Edits to a minibinder against the NrdR ATP-cone domain

The target is the ATP-cone domain of the transcriptional repressor NrdR from Hyphomonas neptunium.

Target sequence: IIVVKRDGKRSLFDREKLQRSILIALRKRPVDRDRIDQMVSGIVRKLESGGETEVPSSEVGELVMEALKRVDPVGYVRYASVYRDFKDPSD

Starting binder sequence: SQETDLKVFIILFQVVTKIVKSLLDKGQYHLLTLGIVAKEAKREVKKVIKKEKDPDVKKGLKVLISKKGEKKFLDEVEFAKELTIVALDMFN

The two are predicted to dock like this:
Amino acid sequence: IIVVKRDGKRSLFDREKLQRSILIALRKRPVDRDRIDQMVSGIVRKLESGGETEVPSSEVGELVMEALKRVDPVGYVRYASVYRDFKDPSD
Amino acid sequence: SQETDLKVFIILFQVVTKIVKSLLDKGQYHLLTLGIVAKEAKREVKKVIKKEKDPDVKKGLKVLISKKGEKKFLDEVEFAKELTIVALDMFN
């Protein structure tokens, strides 16, 4: 899967990088590693179920925020506050 | 309250994200240290405090940048800085 970033740059989807971003958002939060792993796996399955070889980075970001919202409100707020500039592109 | 605490976190993360994005846009990577970013974040939070109309949010922000709140403030600034860097790499 290729991720198409906001400026048009392309990179291979990196599960480990996605996981790291979620781990940072949940640092010092009461969310165990198994639940984080399940969240990451669920996001990956949703991306893969779309059947596309390329996905916009906004789709990845939205999936992360949806998952965080269900898991931990502080983690969600942390991620959404950082992500907001990417969610609202210059269009 | 939990709602007030979330608003305080939102404000801090937005402040730090803006600072970090500005430094990265200018290519000033050597200034991305916890100490420099925290100092700038405290200055910006003080500006927010002056404009904030909700007394509970205002109080929470004042506590956050006080000596009593320093450990939590530095932790959250570090988390915001690290998250912004990773997110820019992932999404842009």

All the structures and binding outcomes described here are computed predictions rather than measurements.

Round 1 makes the edit L88Y in the binder's fourth helix, where the leucine rests against target F86. Computed binding goes up, and this variant becomes the running best. The tyrosine stays on F86 and binder T84 joins it there, while binder F91 loses a backbone hydrogen bond to target R6 and its contact with target V60. An aromatic ring may suit the neighbouring phenylalanine better than leucine does.

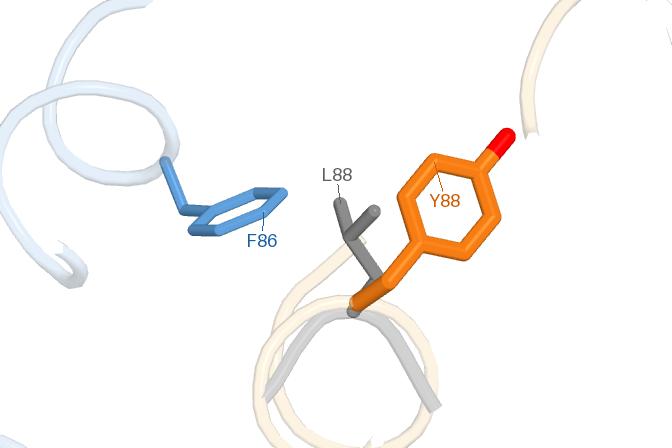
L88Y beside target F86, with the old side chain in gray, the new one in orange and the target in blue. Each close-up shows one of several predicted models, with close polar atoms joined by dashes; the discussion ignores those that don't recur across predictions.

Round 2 tries F79I+D89E in the same helix. Binder F79 lies against target R27, K28 and R78, while binder D89 forms a salt bridge with target K17 and a backbone hydrogen bond with target K5. The pair is predicted to bind far more tightly and is carried forward. I79 keeps both arginines but leaves K28, and E89 preserves the aspartate's contacts. Binder V86 now reaches target R20, and binder N92 gains backbone hydrogen bonds to target K5 and K9. This round alone cannot divide the credit.

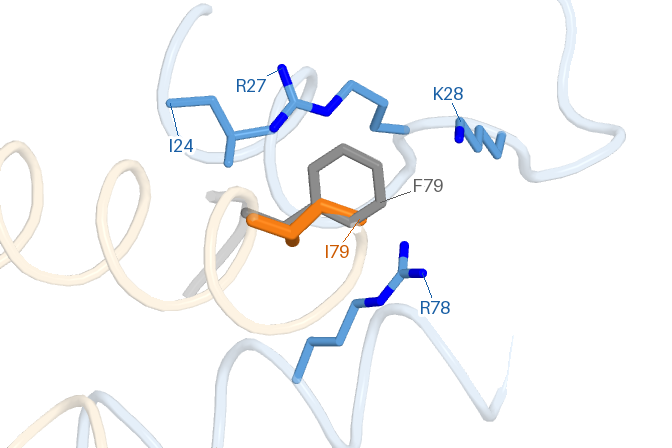
F79I among target I24, R27, K28 and R78.

Round 3 applies E89D, restoring aspartate at the position that meets target K5 and K17. The design ranks about the same, so E89 stays. Those contacts survive, although binder V86 loses target R20. Since either acid serves, the previous gain probably comes mostly from F79I, whose smaller side chain may fit better between the arginines.

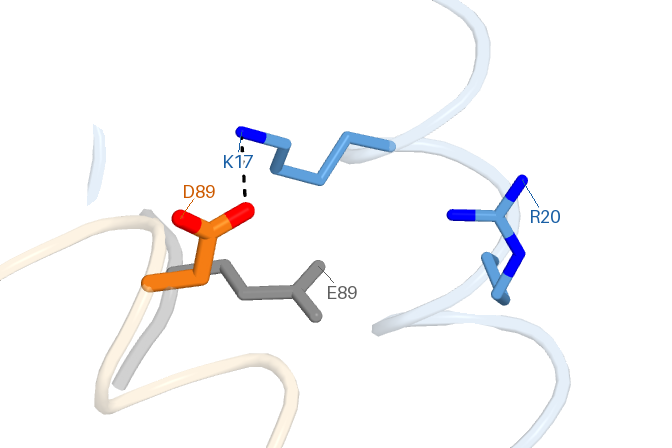
E89D with target K17 and R20.

Round 4 tests E82I. Binder E82, also in the fourth helix, touches target I24 and forms a salt bridge with target R27. Computed binding drops sharply, and the edit is set aside. Isoleucine retains I24 but cannot pair with the arginine. Further along, binder E89 loses its packing against target K17, and binder N92 its hydrogen bond to target K9. The cost could come from the missing charge, from these more distant shifts, or from both.

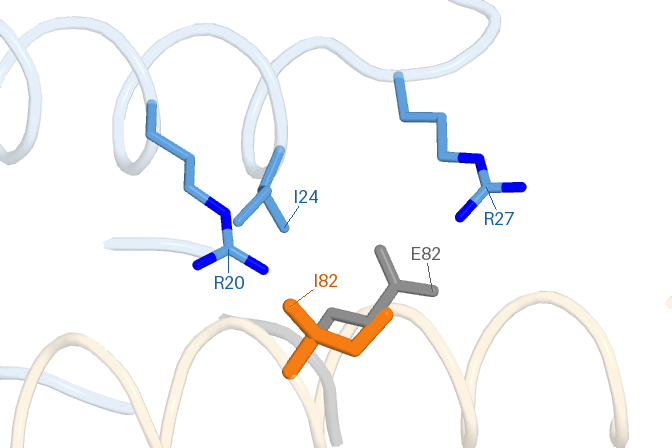
E82I near target R20, I24 and R27.

Round 5 moves to the first helix with K21R, replacing a lysine that leans on target F86. Computed binding holds level, and the running best keeps lysine. Arginine maintains the contact and adds a hydrogen bond to the backbone of target D85. That bond may earn little because both partners could otherwise bond to water.

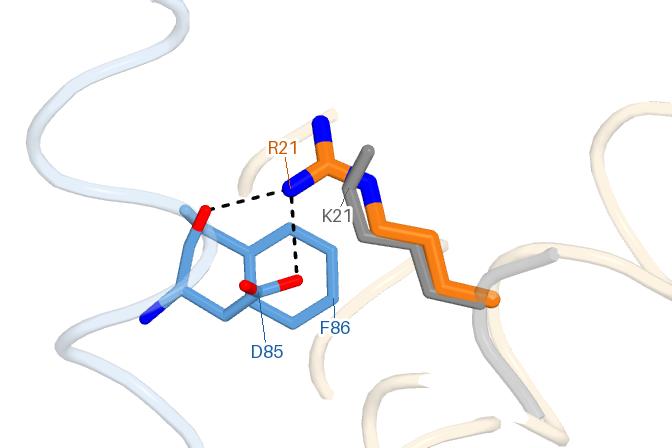
K21R alongside target D85 and F86.

Round 6 introduces I10A in the first helix, where the isoleucine sits against target V77. The edit is predicted to stabilize the complex and joins the running best. Alanine only grazes target V77 and S81, but binder L6 gains contact with target P73 and V74, and binder Q14 with target S81. Removing bulk plausibly lets the surrounding helix settle against the target.

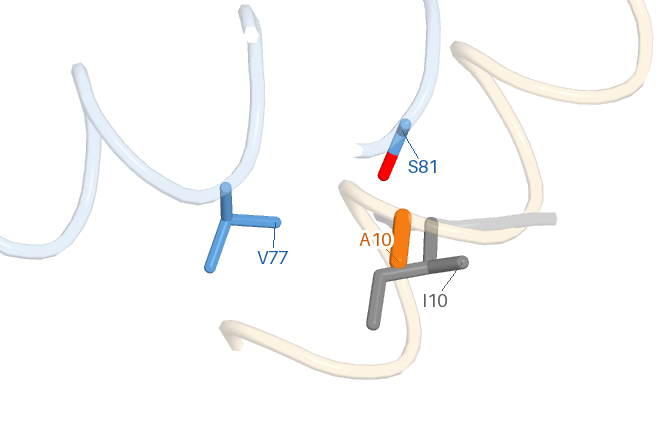
I10A facing target V77 and S81.

Round 7 makes Q14K. This first-helix glutamine touches target S81 and R84 and hydrogen bonds to the arginine. The variant performs much like the running best in silico and is not adopted. Lysine merely brushes S81, and binder F91 loses target V60. Meanwhile, binder K18 bonds to the backbone of target D91, and binder K21 gains a hydrogen bond and salt bridge with target D85. The gains may offset the losses.

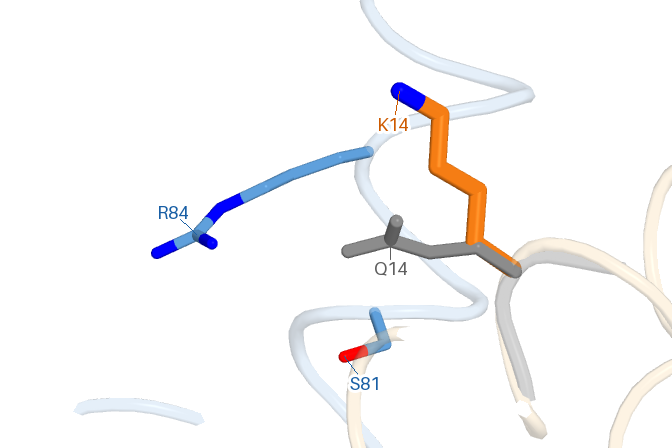
Q14K with target S81 and R84.

Round 8 tries E76H at a fourth-helix glutamate that forms a salt bridge with target R78. The ranking is essentially unchanged, and E76 remains. Histidine makes only glancing contact with the arginine, which suggests that this salt bridge contributes little overall.

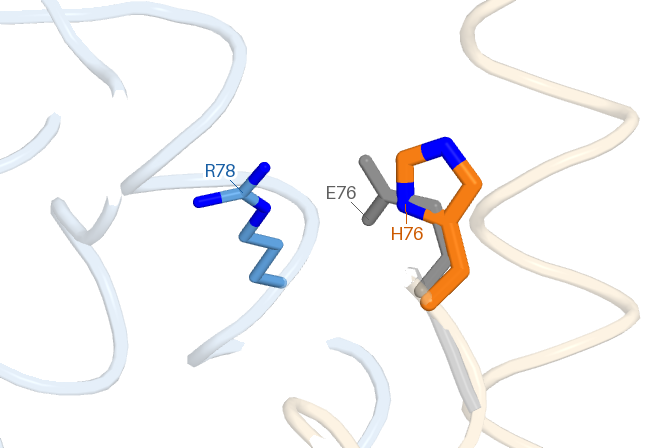
E76H next to target R78.

Round 9 applies E89D to the running best that now carries A10. Here the glutamate pairs with both target K17 and R20, besides its backbone bond with target K5. Computed binding is again about the same, and E89 is retained. The shorter aspartate keeps K5 and K17 but no longer bridges to R20, so that extra pairing appears dispensable.

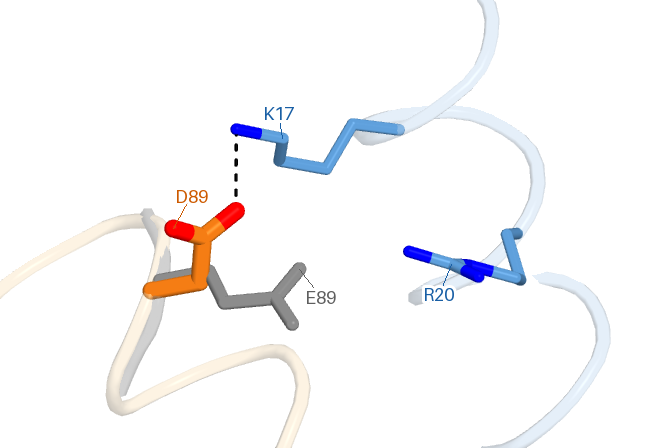
E89D beside target K17 and R20.

Round 10 revisits K21R, with the lysine still lying against target F86. No real change in stability is predicted, and the running best stands. Arginine keeps F86 and this time makes both a salt bridge with target D85 and a hydrogen bond to its backbone. The cost of shedding water and fixing a flexible side chain in place may cancel the benefit.

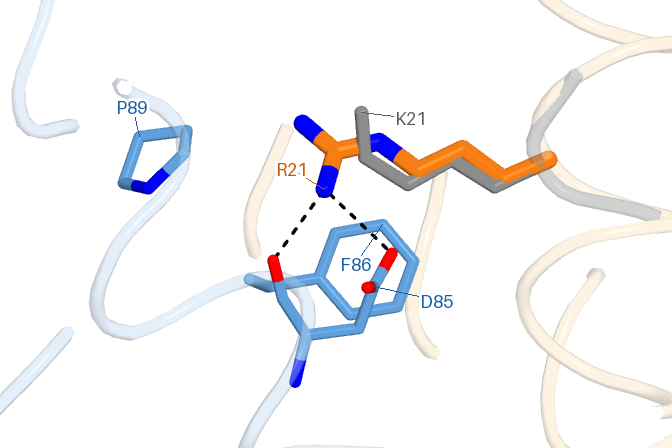
K21R near target D85, F86 and P89.

Round 11 tests M90W near the end of the fourth helix, where methionine nestles against target K17 and L18. The variant is predicted to bind far more weakly and is discarded. Tryptophan keeps K17 but trades L18 for target F13 and V60. In the first helix, binder Q14 loses target S81 and R84, although binder K21 gains a salt bridge with target D85. The large, rigid ring probably cannot fit where flexible methionine does and shifts the binder.

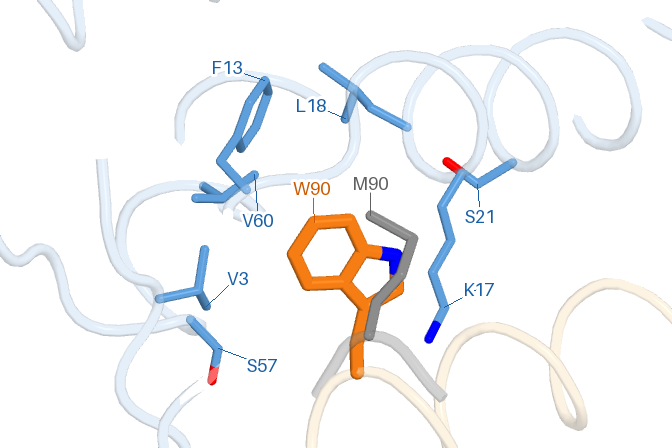
M90W among target residues including F13, K17, L18 and V60.

Round 12 combines Q28E+N92Q. Binder Q28 lies in a loop with no lasting target contact, while the terminal N92 touches target F86 and makes backbone hydrogen bonds with target K5 and K9. The pair ranks level with the running best, and neither edit is kept. Q92 holds F86 but loses the hydrogen bonds, and binder F91 loses target V60. Unless Q28E compensates, these contacts seem to matter little.

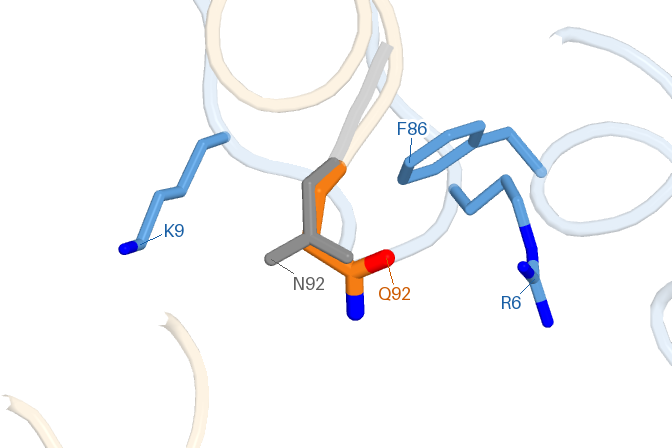
N92Q with target R6, K9 and F86.

Round 13 makes M90F, again replacing the methionine that contacts target K17 and L18. It underperforms in silico, so M90 stays. Like tryptophan, phenylalanine keeps K17, misses L18 and reaches target V60. Binder F91 loses target V60 and Y79, and binder Q14 loses its hydrogen bond to target R84. Both aromatic variants point to a shape mismatch, with the larger ring costing more.

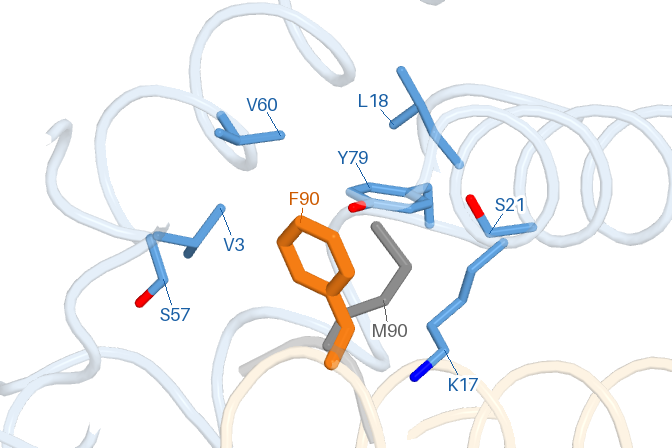
M90F amid target residues including K17, L18, V60 and Y79.

Round 14 pairs E76S+L83I in the fourth helix. Binder E76 bridges to target R78, and binder L83 is surrounded by target S21, I24, A25, R78, Y79 and V82. The combination is predicted to destabilize the complex and is dropped. Serine has no steady partner, and I83 loses S21 and Y79. Other contacts slip too, including binder L6 with target P73 and binder I79 with target I24. Because E76H gives up the same salt bridge at no evident cost, the likelier cause is L83I, which branches closer to the backbone, though no variant isolates it.

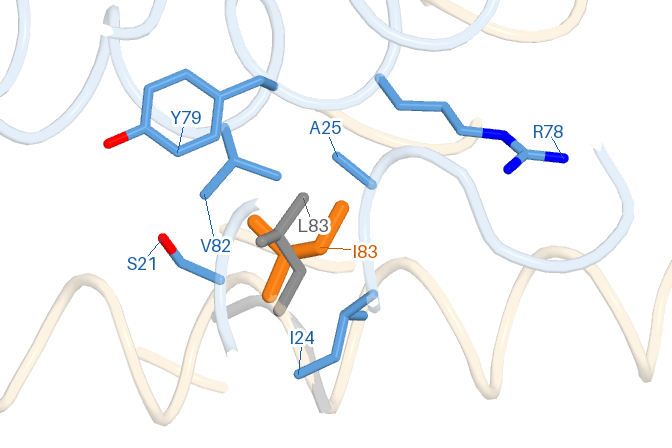
L83I among target S21, I24, A25, R78, Y79 and V82.

Round 15 tries E78K+E82P in that helix. Binder E78 only skims target R27, whereas binder E82 pairs with it and touches target I24. Computed binding stays about where it is, and both glutamates are retained. K78 likewise skims R27, and proline keeps I24 without the salt bridge. Losing that bridge is therefore unlikely to explain the E82I result by itself. Proline usually strains a helix, and the contacts do not explain why it is tolerated here.

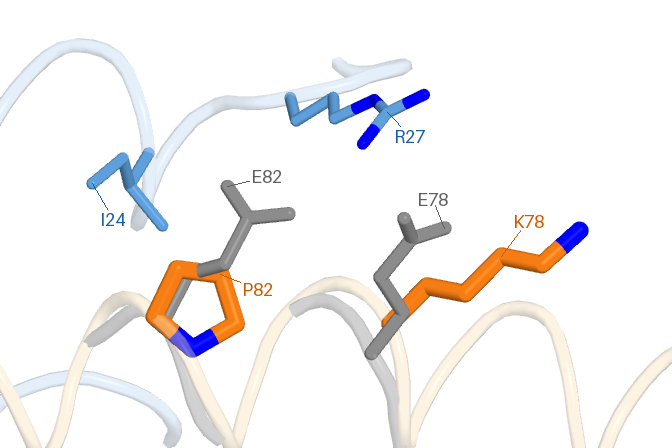
E78K+E82P beside target I24 and R27.

Round 16 introduces F13D+F91D. Binder F13, in the first helix, covers target R78 and V82. Binder F91, at the end of the fourth, sits among target S57, V60, G61, Y79, Y83 and F86. The design ranks far worse and is not kept. Of those partners, binder D13 retains only R78 and binder D91 only F86. Binder Q14 also loses target R84, and new backbone bonds to target K5 do not make up the difference. Putting charges against largely nonpolar surfaces probably sacrifices hydrophobic burial, but each edit's share is unknown.

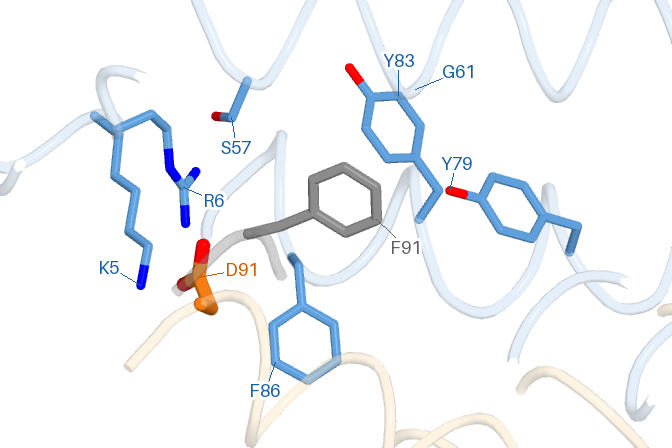
F91D with target residues including K5, S57, G61, Y79, Y83 and F86.

Round 17 tests N92Q alone, at the asparagine that meets target K5, K9 and F86. The variant is predicted to bind about as tightly, and N92 stays. Once more F86 is kept, the terminal hydrogen bonds vanish and binder F91 leaves target V60. This supports reading both edits of round 12 as neutral.

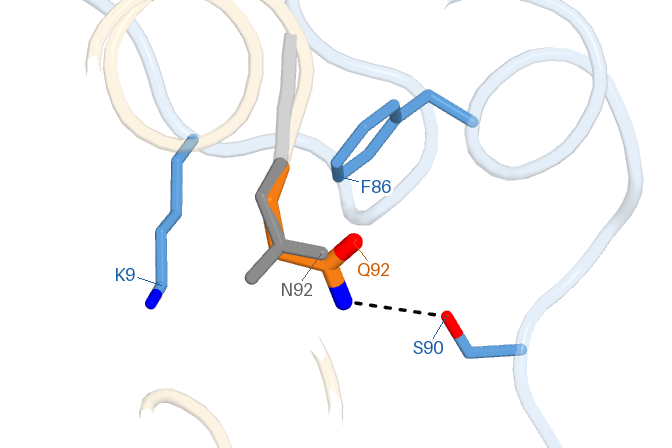
N92Q near target K9, F86 and S90.

Round 18 makes K26N+A87L. Binder K26, in the first helix, has no regular target partner, and binder A87, in the fourth, touches target F86. The ranking hardly moves, and neither edit is carried forward. N26 remains unengaged, while leucine adds target Y79, V82 and Y83, and binder T84 gains target V82. However, binder F91 loses target Y79, so the leucine may partly be taking over surface that is already covered.

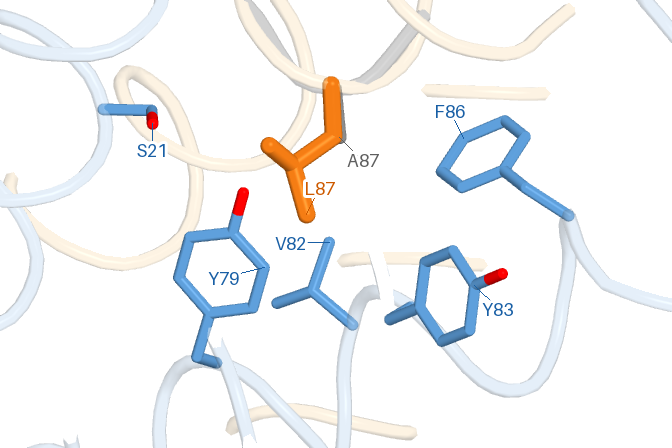
A87L among target S21, Y79, V82, Y83 and F86.

The overall best design carries I10A+F79I+L88Y+D89E and ranks far better than the start, with a confidently predicted interface.

Final binder sequence: SQETDLKVFAILFQVVTKIVKSLLDKGQYHLLTLGIVAKEAKREVKKVIKKEKDPDVKKGLKVLISKKGEKKFLDEVEIAKELTIVAYEMFN

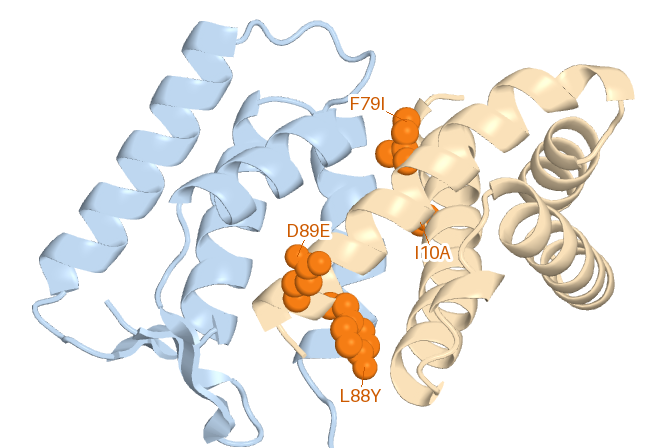
The whole final complex, with the target in pale blue, the binder in pale orange and the side chains that differ from the start as orange spheres.

Against this target, the predictions favor well-fitted nonpolar side chains on the binder's first and fourth helices. Binder F13, L83, M90 and F91 appear to carry the interface. That means a ring over target R78 and V82, a leucine between the target helices bearing I24 and Y79, a flexible methionine against target K17 and L18, and a ring in the pocket by target Y79, Y83 and F86. The evidence is direct for M90 and comes from paired edits for the others. Around this core, the predictions favor a small residue at binder position 10, a compact aliphatic one at 79 and tyrosine at 88.

Polar positions allow more freedom. Either acid at binder position 89 suits target K17, and the single edits at binder positions 14, 21, 76 and 92 leave computed binding about level. Glutamate is a reasonable choice at 82, although its salt bridge does not appear essential. The predictions argue against isoleucine there, aromatic rings at 90, aspartates at 13 and 91 together, and probably isoleucine at 83. Overall, they reward a side chain that fits and lets its neighbours settle more than one that simply adds contacts.